Nanobody substitutions against a bacterial SnoaL-like protein

This site on a bacterial SnoaL-like domain-containing protein poses a mixed chemical problem. Aromatic and aliphatic side chains on a helix and neighboring strands lie close to acidic loops, so a binder must cover nonpolar surface without stranding charges away from water. All structures and binding effects described here are computed predictions and may be mistaken.

Target sequence: MSDKNKAILEEANAAIAEGNNEGFLSCCTDDTEWMFVGDKTLKGKEAVRQYMAMTYIEPPKFMVSNLIAEGNFVTALGDITMKDEDGKAAHYSYCDIWRFRDGKIVELRAFVIKT

Starting nanobody (VHH): DVQLVESGGGLVQPGGSLRLSCAASGFTLSRFNAGWFRQAPGKEREFIGAIDSDSGRTFYAVSVKGRFTISRDNSKNTLYLQMNSLRPEDTAVYYCAALRLSRRTGFPGEFYWGQGTLVTVSS

Backbone model:
């Protein structure tokens, strides 16, 4: 179960890396949420889709250093380069906790720290 | 304060063209991803297209690809939407948007929205 969820997350992330946002979204429930801890939550698949459309015009460059799976959760540790609030490229370290239900992503709880 | 102001909407015949403008103030538009959405009466807001801040690459919804073009004039801090071959189903309020990243984390950011400009396509 947890190894299957890890593989699903790897497939979903590969879709993002290829510029295929709908491929990622097909792995998500309709009520999926992206919770950026300390900031705000994108509630529902449509909110996530609109965020991805505006953010991932160019596929993001991210590196996953570890995937840790237990039960219905997969935690991804890694790094990503994204624009900061001034529009300049900045480096971030992240801890993404993905929760699954019946083989679908139902929640991201993201801890993202500018480094 | 951050502000986006759309202009250039109006009544146009099917097959016609219209150019929308979105003037940004309070931030440098070209440093952020920016794009256009529209909302027809009784429908949810629909993504039209966006331009990447670094590469200038554009991406369009299938419904408008080949007919609409997004461009940006950095000297005027302004985003444009050129709409050609307009159809009655393009009738909507058109909104300019920019994605401003969160001050704390850089994720997910805030959508900054303009007030909208009405485009009516009718014979």
């Amino acid at each position: 179960m947890s190894d299957k969820n890890k593989a699903i997350l790897e497939e979903a992330n590969a879709a993002i890396a290829e510029g295929n946002n709908e491929g990622f979204l097909s792995c998500c429930t309709d009520d999926t949420e992206w919770m950026f801890v300390g900031d705000k939550t994108l509630k529902g698949k449509e909110a996530v889709r609109q965020y991805m459309a505006m953010t991932y015009i160019e596929p993001p460059k991210f590196m996953v250093s570890n995937l840790i799976a237990e039960g219905n959760f997969v935690t991804a540790l890694g790094d990503i380069t994204m624009k900061d609030e001034d529009g300049k490229a900045a480096h971030y370290s992240y801890c993404d906790i993905w929760r699954f239900r019946d083989g679908k992503i139902v929640e991201l709880r993201a801890f993202v720290i500018k480094t | 304060d951050v502000q986006l102001v759309e202009s250039g909407g109006g009544l146009v015949q099917p097959g016609g063209s219209l150019r929308l403008s979105c003037a940004a103030s309070g931030f440098t538009l070209s440093r952020f991803n920016a794009g256009w959405f529209r909302q027809a009466p009784g429908k949810e807001r629909e993504f039209i297209g966006a331009i990447d801040s670094d590469s200038g690459r554009t991406f369009y919804a299938v419904s408008v690809k080949g007919r609409f073009t997004i461009s940006r004039d950095n000297s005027k801090n302004t985003l444009y939407l050129q709409m050609n071959s307009l159809r009655p189903e393009d009738t909507a309020v058109y909104y300019c948007a920019a994605l401003r990243l969160s001050r704390r984390t850089g994720f997910p950011g805030e959508f900054y929205w303009g007030q909208g400009t009405l485009v009516t396509v009718s014979s």

Numbering runs sequentially along each chain rather than following an antibody scheme. Each design makes one binder substitution in the reference, the best design so far, and is compared with it.

The first design changes G to N at position 35 in CDR1, where glycine just grazes target M54. The substitution is predicted to be damaging and is set aside. No reliable binding pose emerges, so a lack of room is only a possible explanation.

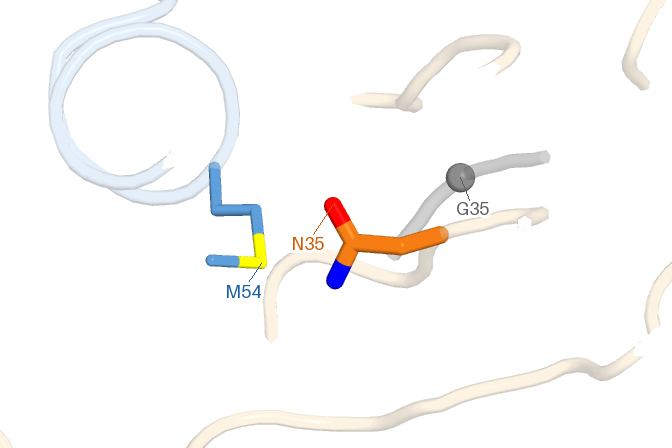
G to N at position 35 near target M54, with the old side chain gray, the new one orange and target residues blue. These views use one predicted model apiece and draw its polar contacts as dashes; some don't hold up in repeat predictions, and the text doesn't count them.

In CDR3, L to N at position 99 replaces a leucine resting on the target's helical residues Y51, M54 and T55. This is predicted to be damaging, and leucine stays. Asparagine keeps M54 and hydrogen-bonds to T55 but loses Y51, suggesting that a polar bond does not repay the lost nonpolar packing.

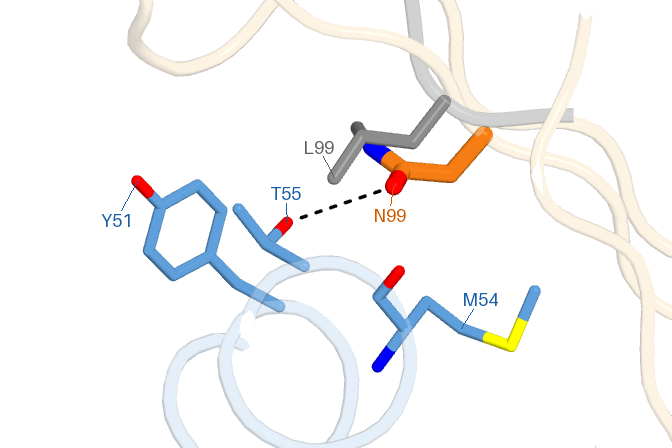
L to N at position 99, with target Y51, M54 and T55.

F to W at position 107 enlarges a CDR3 ring that lies against target F36, I80, M82 and V112. It is predicted to be tolerated, leaving the reference unchanged. Tryptophan touches the same residues except M82, so the extra bulk appears to add nothing useful.

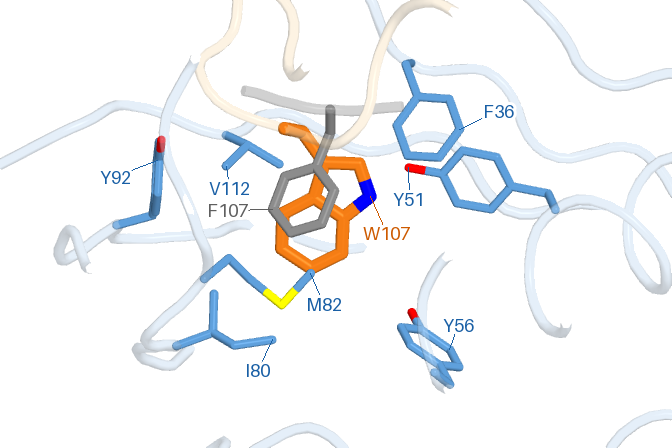
F to W at position 107, with target F36, I80, M82 and V112.

R to K at position 104 alters a CDR3 residue that hydrogen-bonds to the backbone of target G38. The predicted effect is neutral, and arginine stays. Lysine only brushes target G38, V112 and K114, which suggests the bond contributes little.

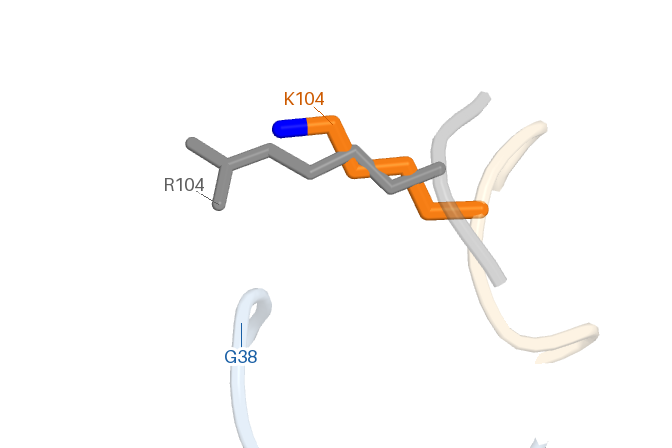
R to K at position 104, beside target G38.

F to G at position 107 removes the ring that covers target F36, I80, M82 and V112. This design is predicted to be advantageous and becomes the reference. Glycine scarcely reaches target F36 and Y51, but binder R100, L101 and T105 gain packing on target E85, T55 and F36, respectively. Binder D52 also loses its contact with the like-charged target E58. A small, flexible residue may let CDR3 settle more favorably as a whole.

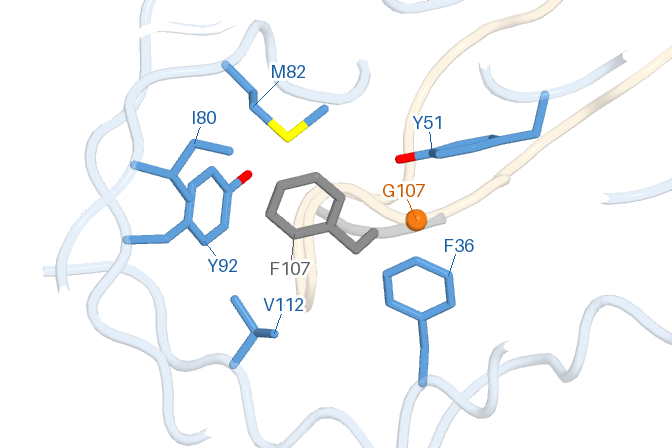
F to G at position 107, with target F36, Y51, I80, M82 and V112.

G to Y at position 35 puts an aromatic ring where glycine lightly meets target M54. It is predicted to be severely damaging and is dropped. The complex cannot be modelled with confidence, though crowding against the target helix is a plausible cause.

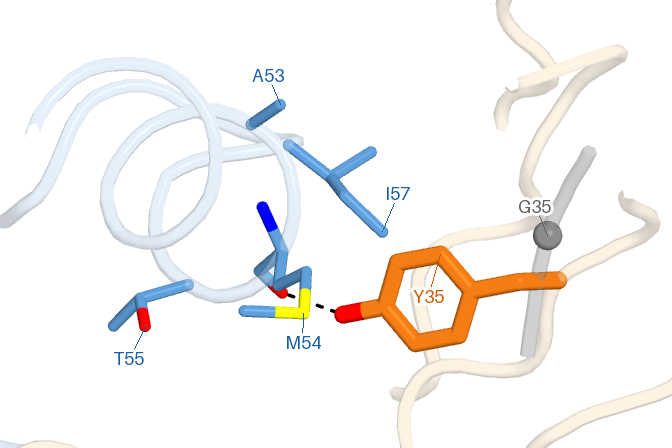
G to Y at position 35, with target A53, M54, T55 and I57.

G to L at position 35 offers target M54 an aliphatic partner in place of glycine's faint contact. This too is predicted to be severely damaging, again without a dependable pose, and glycine remains. Polar, aromatic and aliphatic replacements all fare worse, the larger two most of all, which points to limited space.

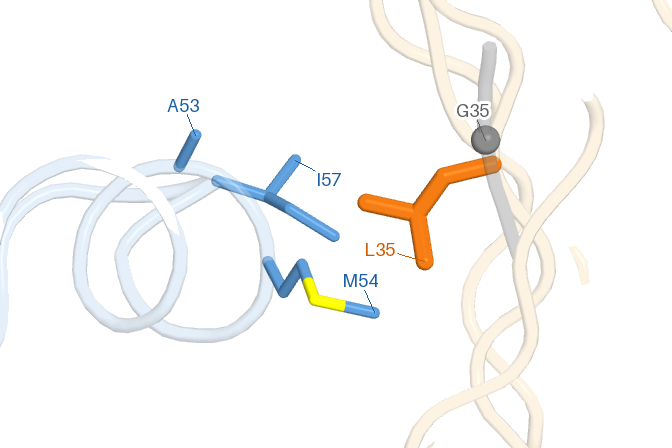
G to L at position 35, with target A53, M54 and I57.

R to N at position 103 removes a CDR3 charge. The arginine lies against target E85, forms a salt bridge with target D86 and hydrogen-bonds through its backbone to target Y92. The substitution is predicted to be tolerated but is not carried forward. Asparagine keeps the backbone bond and the E85 packing, and a new hydrogen bond to E85 may offset the lost bridge.

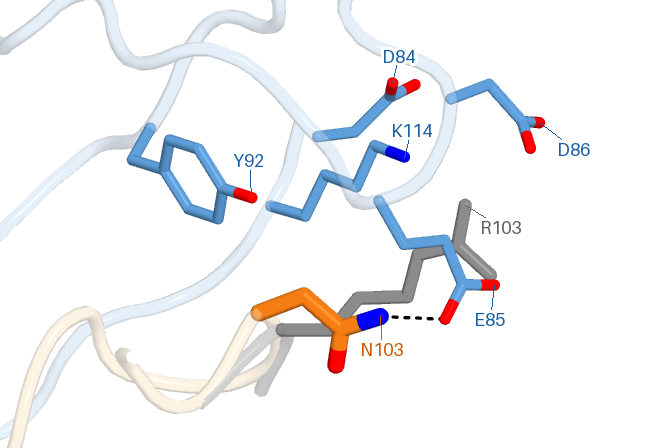
R to N at position 103, with target E85, D86 and Y92.

In CDR2, D to Q at position 52 replaces an aspartate that now touches target I57 and forms a salt bridge with target K83. Predicted to be advantageous, this design becomes the reference. Glutamine retains only I57, while binder T105 shifts from target F36 to V112. The contacts do not readily explain the gain, although a neutral amide may sit more comfortably near the target's acidic loops.

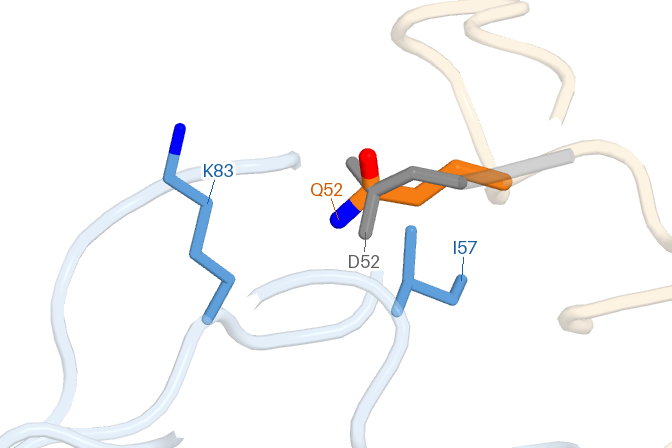
D to Q at position 52, with target I57 and K83.

T to F at position 105 replaces a CDR3 threonine that hydrogen-bonds to target D39 and nestles against it and target V112. The predicted effect is strongly damaging, so threonine stays. Phenylalanine contacts target G38 instead, and binder R103 and R104 lose their hydrogen bonds to target Y92 and G38. Besides lacking the hydroxyl, the ring probably displaces this stretch of loop.

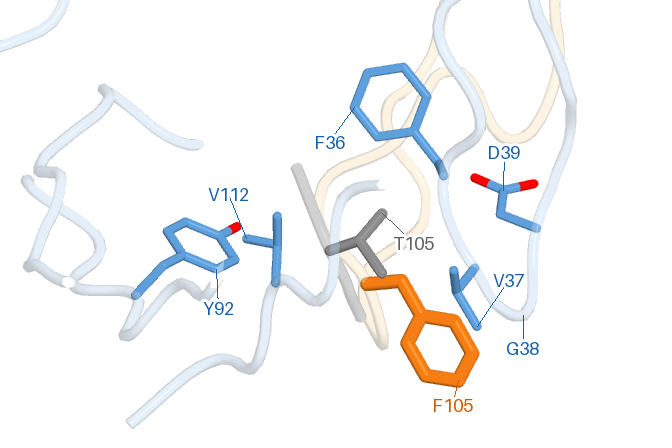
T to F at position 105, with target G38, D39, Y92 and V112.

Further along CDR3, P to W at position 108 changes a residue seated on target F36, L42 and Y51. It is predicted to be highly damaging and is discarded. Tryptophan reaches target K40, L42 and Y51 but misses F36, and binder T105 loses its packing. Proline's compact shape and backbone constraint may both help hold the loop in place.

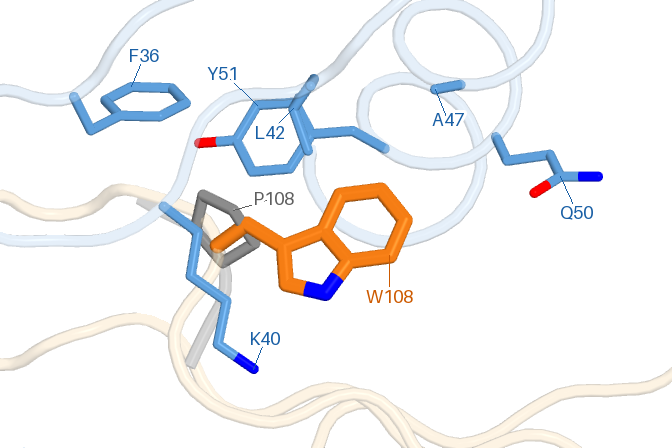
P to W at position 108, with target F36, K40, L42 and Y51.

G to M at position 106 adds a side chain where the CDR3 backbone hydrogen-bonds to target Y51. This is predicted to be tolerated, and the reference stands. Methionine preserves the bond and spreads over target I80, M82, Y92 and V112. The added packing brings no net gain, perhaps because ordering a flexible side chain has a cost and binder T105 gives up V112.

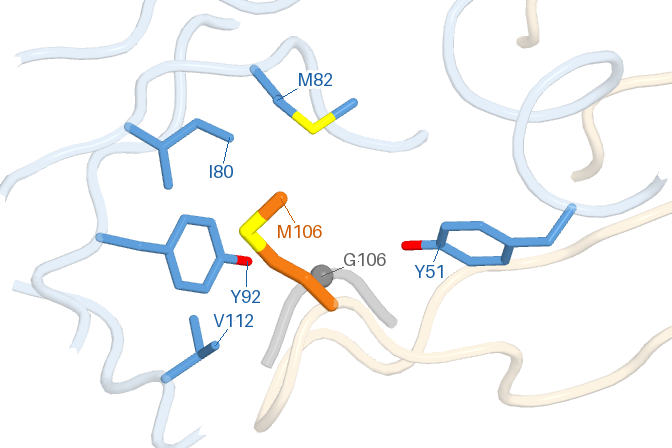
G to M at position 106, with target Y51, I80, M82, Y92 and V112.

R to Y at position 57 replaces a CDR2 arginine that lies along target E58 and forms a salt bridge with it. The substitution is predicted to be advantageous and enters the reference. Tyrosine covers both target I57 and E58, and binder Q52 gains a hydrogen bond to the E58 backbone. Broad ring packing may be worth more here than a charge pair competing with water.

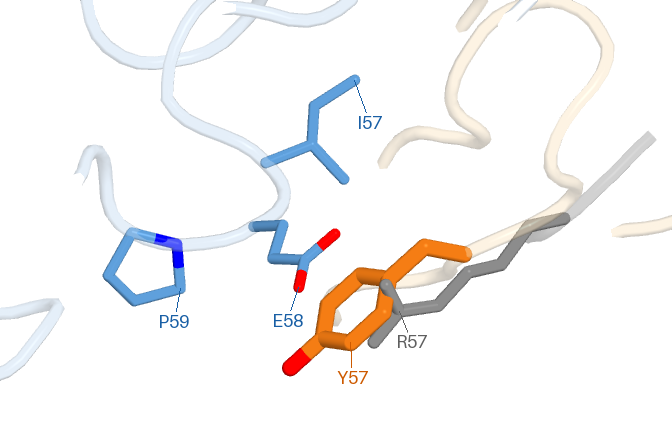
R to Y at position 57, with target I57, E58 and P59.

T to S at position 105 trims a methyl group from the residue that bonds to target D39 and touches target V112. The change is predicted to be tolerated, with threonine retained. Serine keeps the hydrogen bond and trades V112 for target F36. Alongside the phenylalanine result, this suggests that a small, hydroxyl-bearing side chain suits the position.

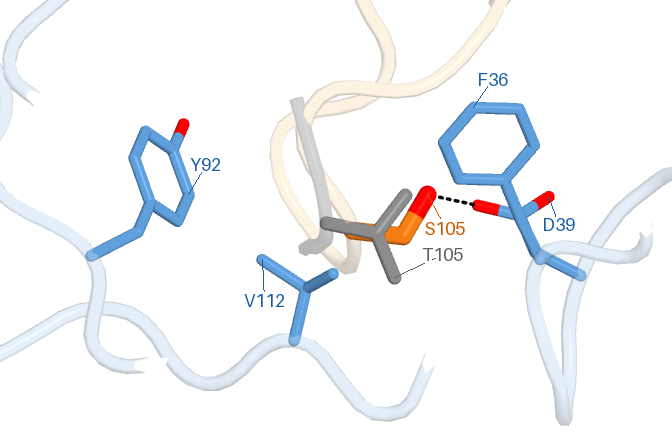
T to S at position 105, with target F36, D39 and V112.

In CDR1, R to K at position 31 exchanges an arginine that leans on target E85 and pairs with the charge of target D86. The prediction is neutral, and the reference is unchanged. Lysine reproduces both interactions, so either positive side chain seems to serve.

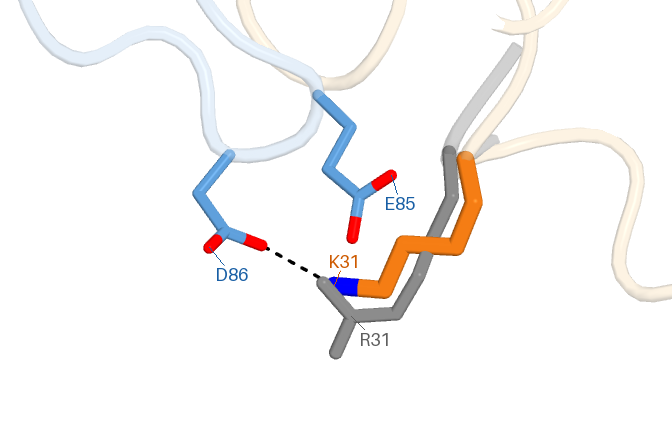
R to K at position 31, with target E85 and D86.

D to G at position 54 removes a CDR2 carboxylate that only skims target D86 and G87. This is predicted to be advantageous, and the design takes over as the reference. Glycine makes a backbone-to-backbone hydrogen bond with target E85, which binder S53 now also contacts. Shedding both bulk and negative charge probably lets CDR2 approach this acidic loop.

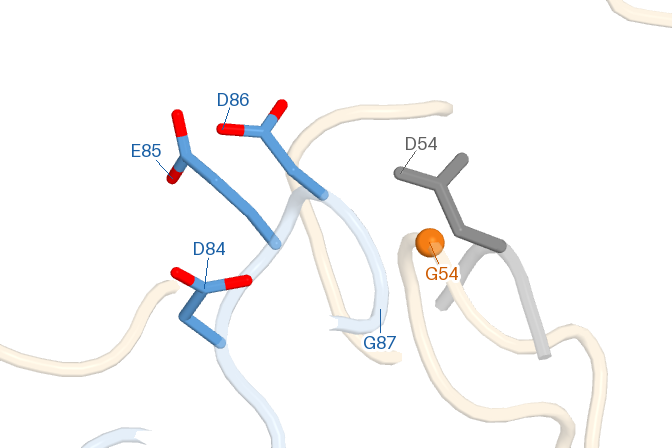
D to G at position 54, with target D84, E85, D86 and G87.

G to R at position 107 introduces a long, charged side chain where glycine hardly meets target F36 and Y51. It is predicted to be severely damaging, and glycine is kept. Arginine presses on target F36 and D39, while binder S102 and T105 lose their hydrogen bonds to D39 and binder P108 loses target L42. Despite its complementary charge, arginine appears to disrupt the network already formed around D39.

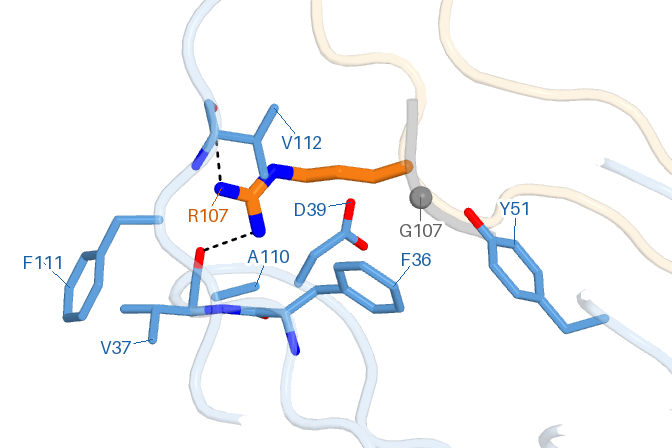
G to R at position 107, with target F36, D39, Y51 and V112.

N to V at position 33 replaces a CDR1 asparagine that hydrogen-bonds to the backbone of target M54 and touches target I57. The substitution is predicted to be damaging and is not adopted. Valine rests on M54, but its side chain cannot make the bond, and binder G54 loses its backbone link to target E85. New contacts elsewhere apparently do not compensate.

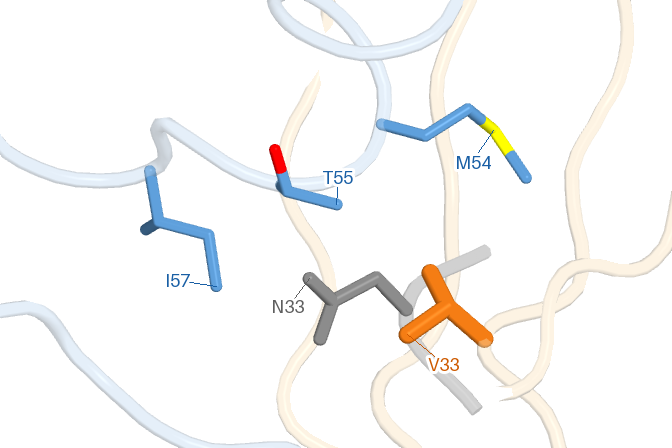
N to V at position 33, with target M54, T55 and I57.

The best design overall combines F to G at position 107, D to Q at position 52, R to Y at position 57 and D to G at position 54. Together they are predicted to be strongly advantageous relative to the start, and the interface is modelled with confidence.

Final nanobody: DVQLVESGGGLVQPGGSLRLSCAASGFTLSRFNAGWFRQAPGKEREFIGAIQSGSGYTFYAVSVKGRFTISRDNSKNTLYLQMNSLRPEDTAVYYCAALRLSRRTGGPGEFYWGQGTLVTVSS

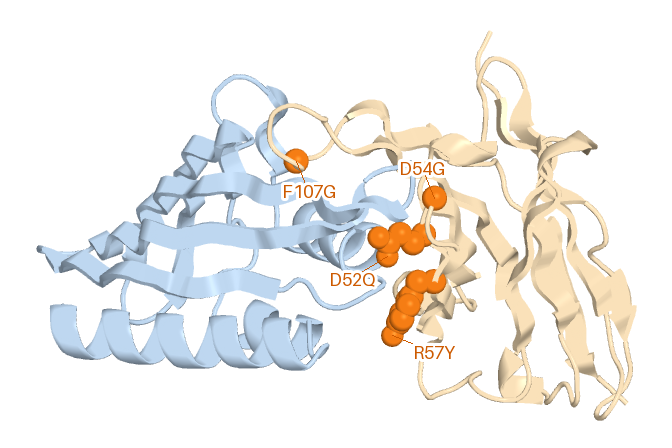
The whole final complex, with the target pale blue, the binder pale orange and side chains that differ from the start as orange spheres.

For this target, the predictions favor nonpolar cover over the helix, supplied by binder L99 with F37, F47 and F111, and an amide at binder position 33 to bond with the helix backbone. In CDR3 they favor a compact loop: threonine or serine at 105 for target D39, glycine at 107, and proline at 108 against target F36, L42 and Y51. In CDR2 they prefer neutral residues, with glutamine at 52 and tyrosine at 57 on target I57, and glycine at 54 beside target E85.

Binder positions 31, 103, 104 and 106 accept the alternatives tried. The predictions argue against adding a side chain at 35, making 99 polar, or placing bulky residues at 105, 107 or 108. Overall they favor close loop fit and preserved hydrogen bonds over extra bulk or charge.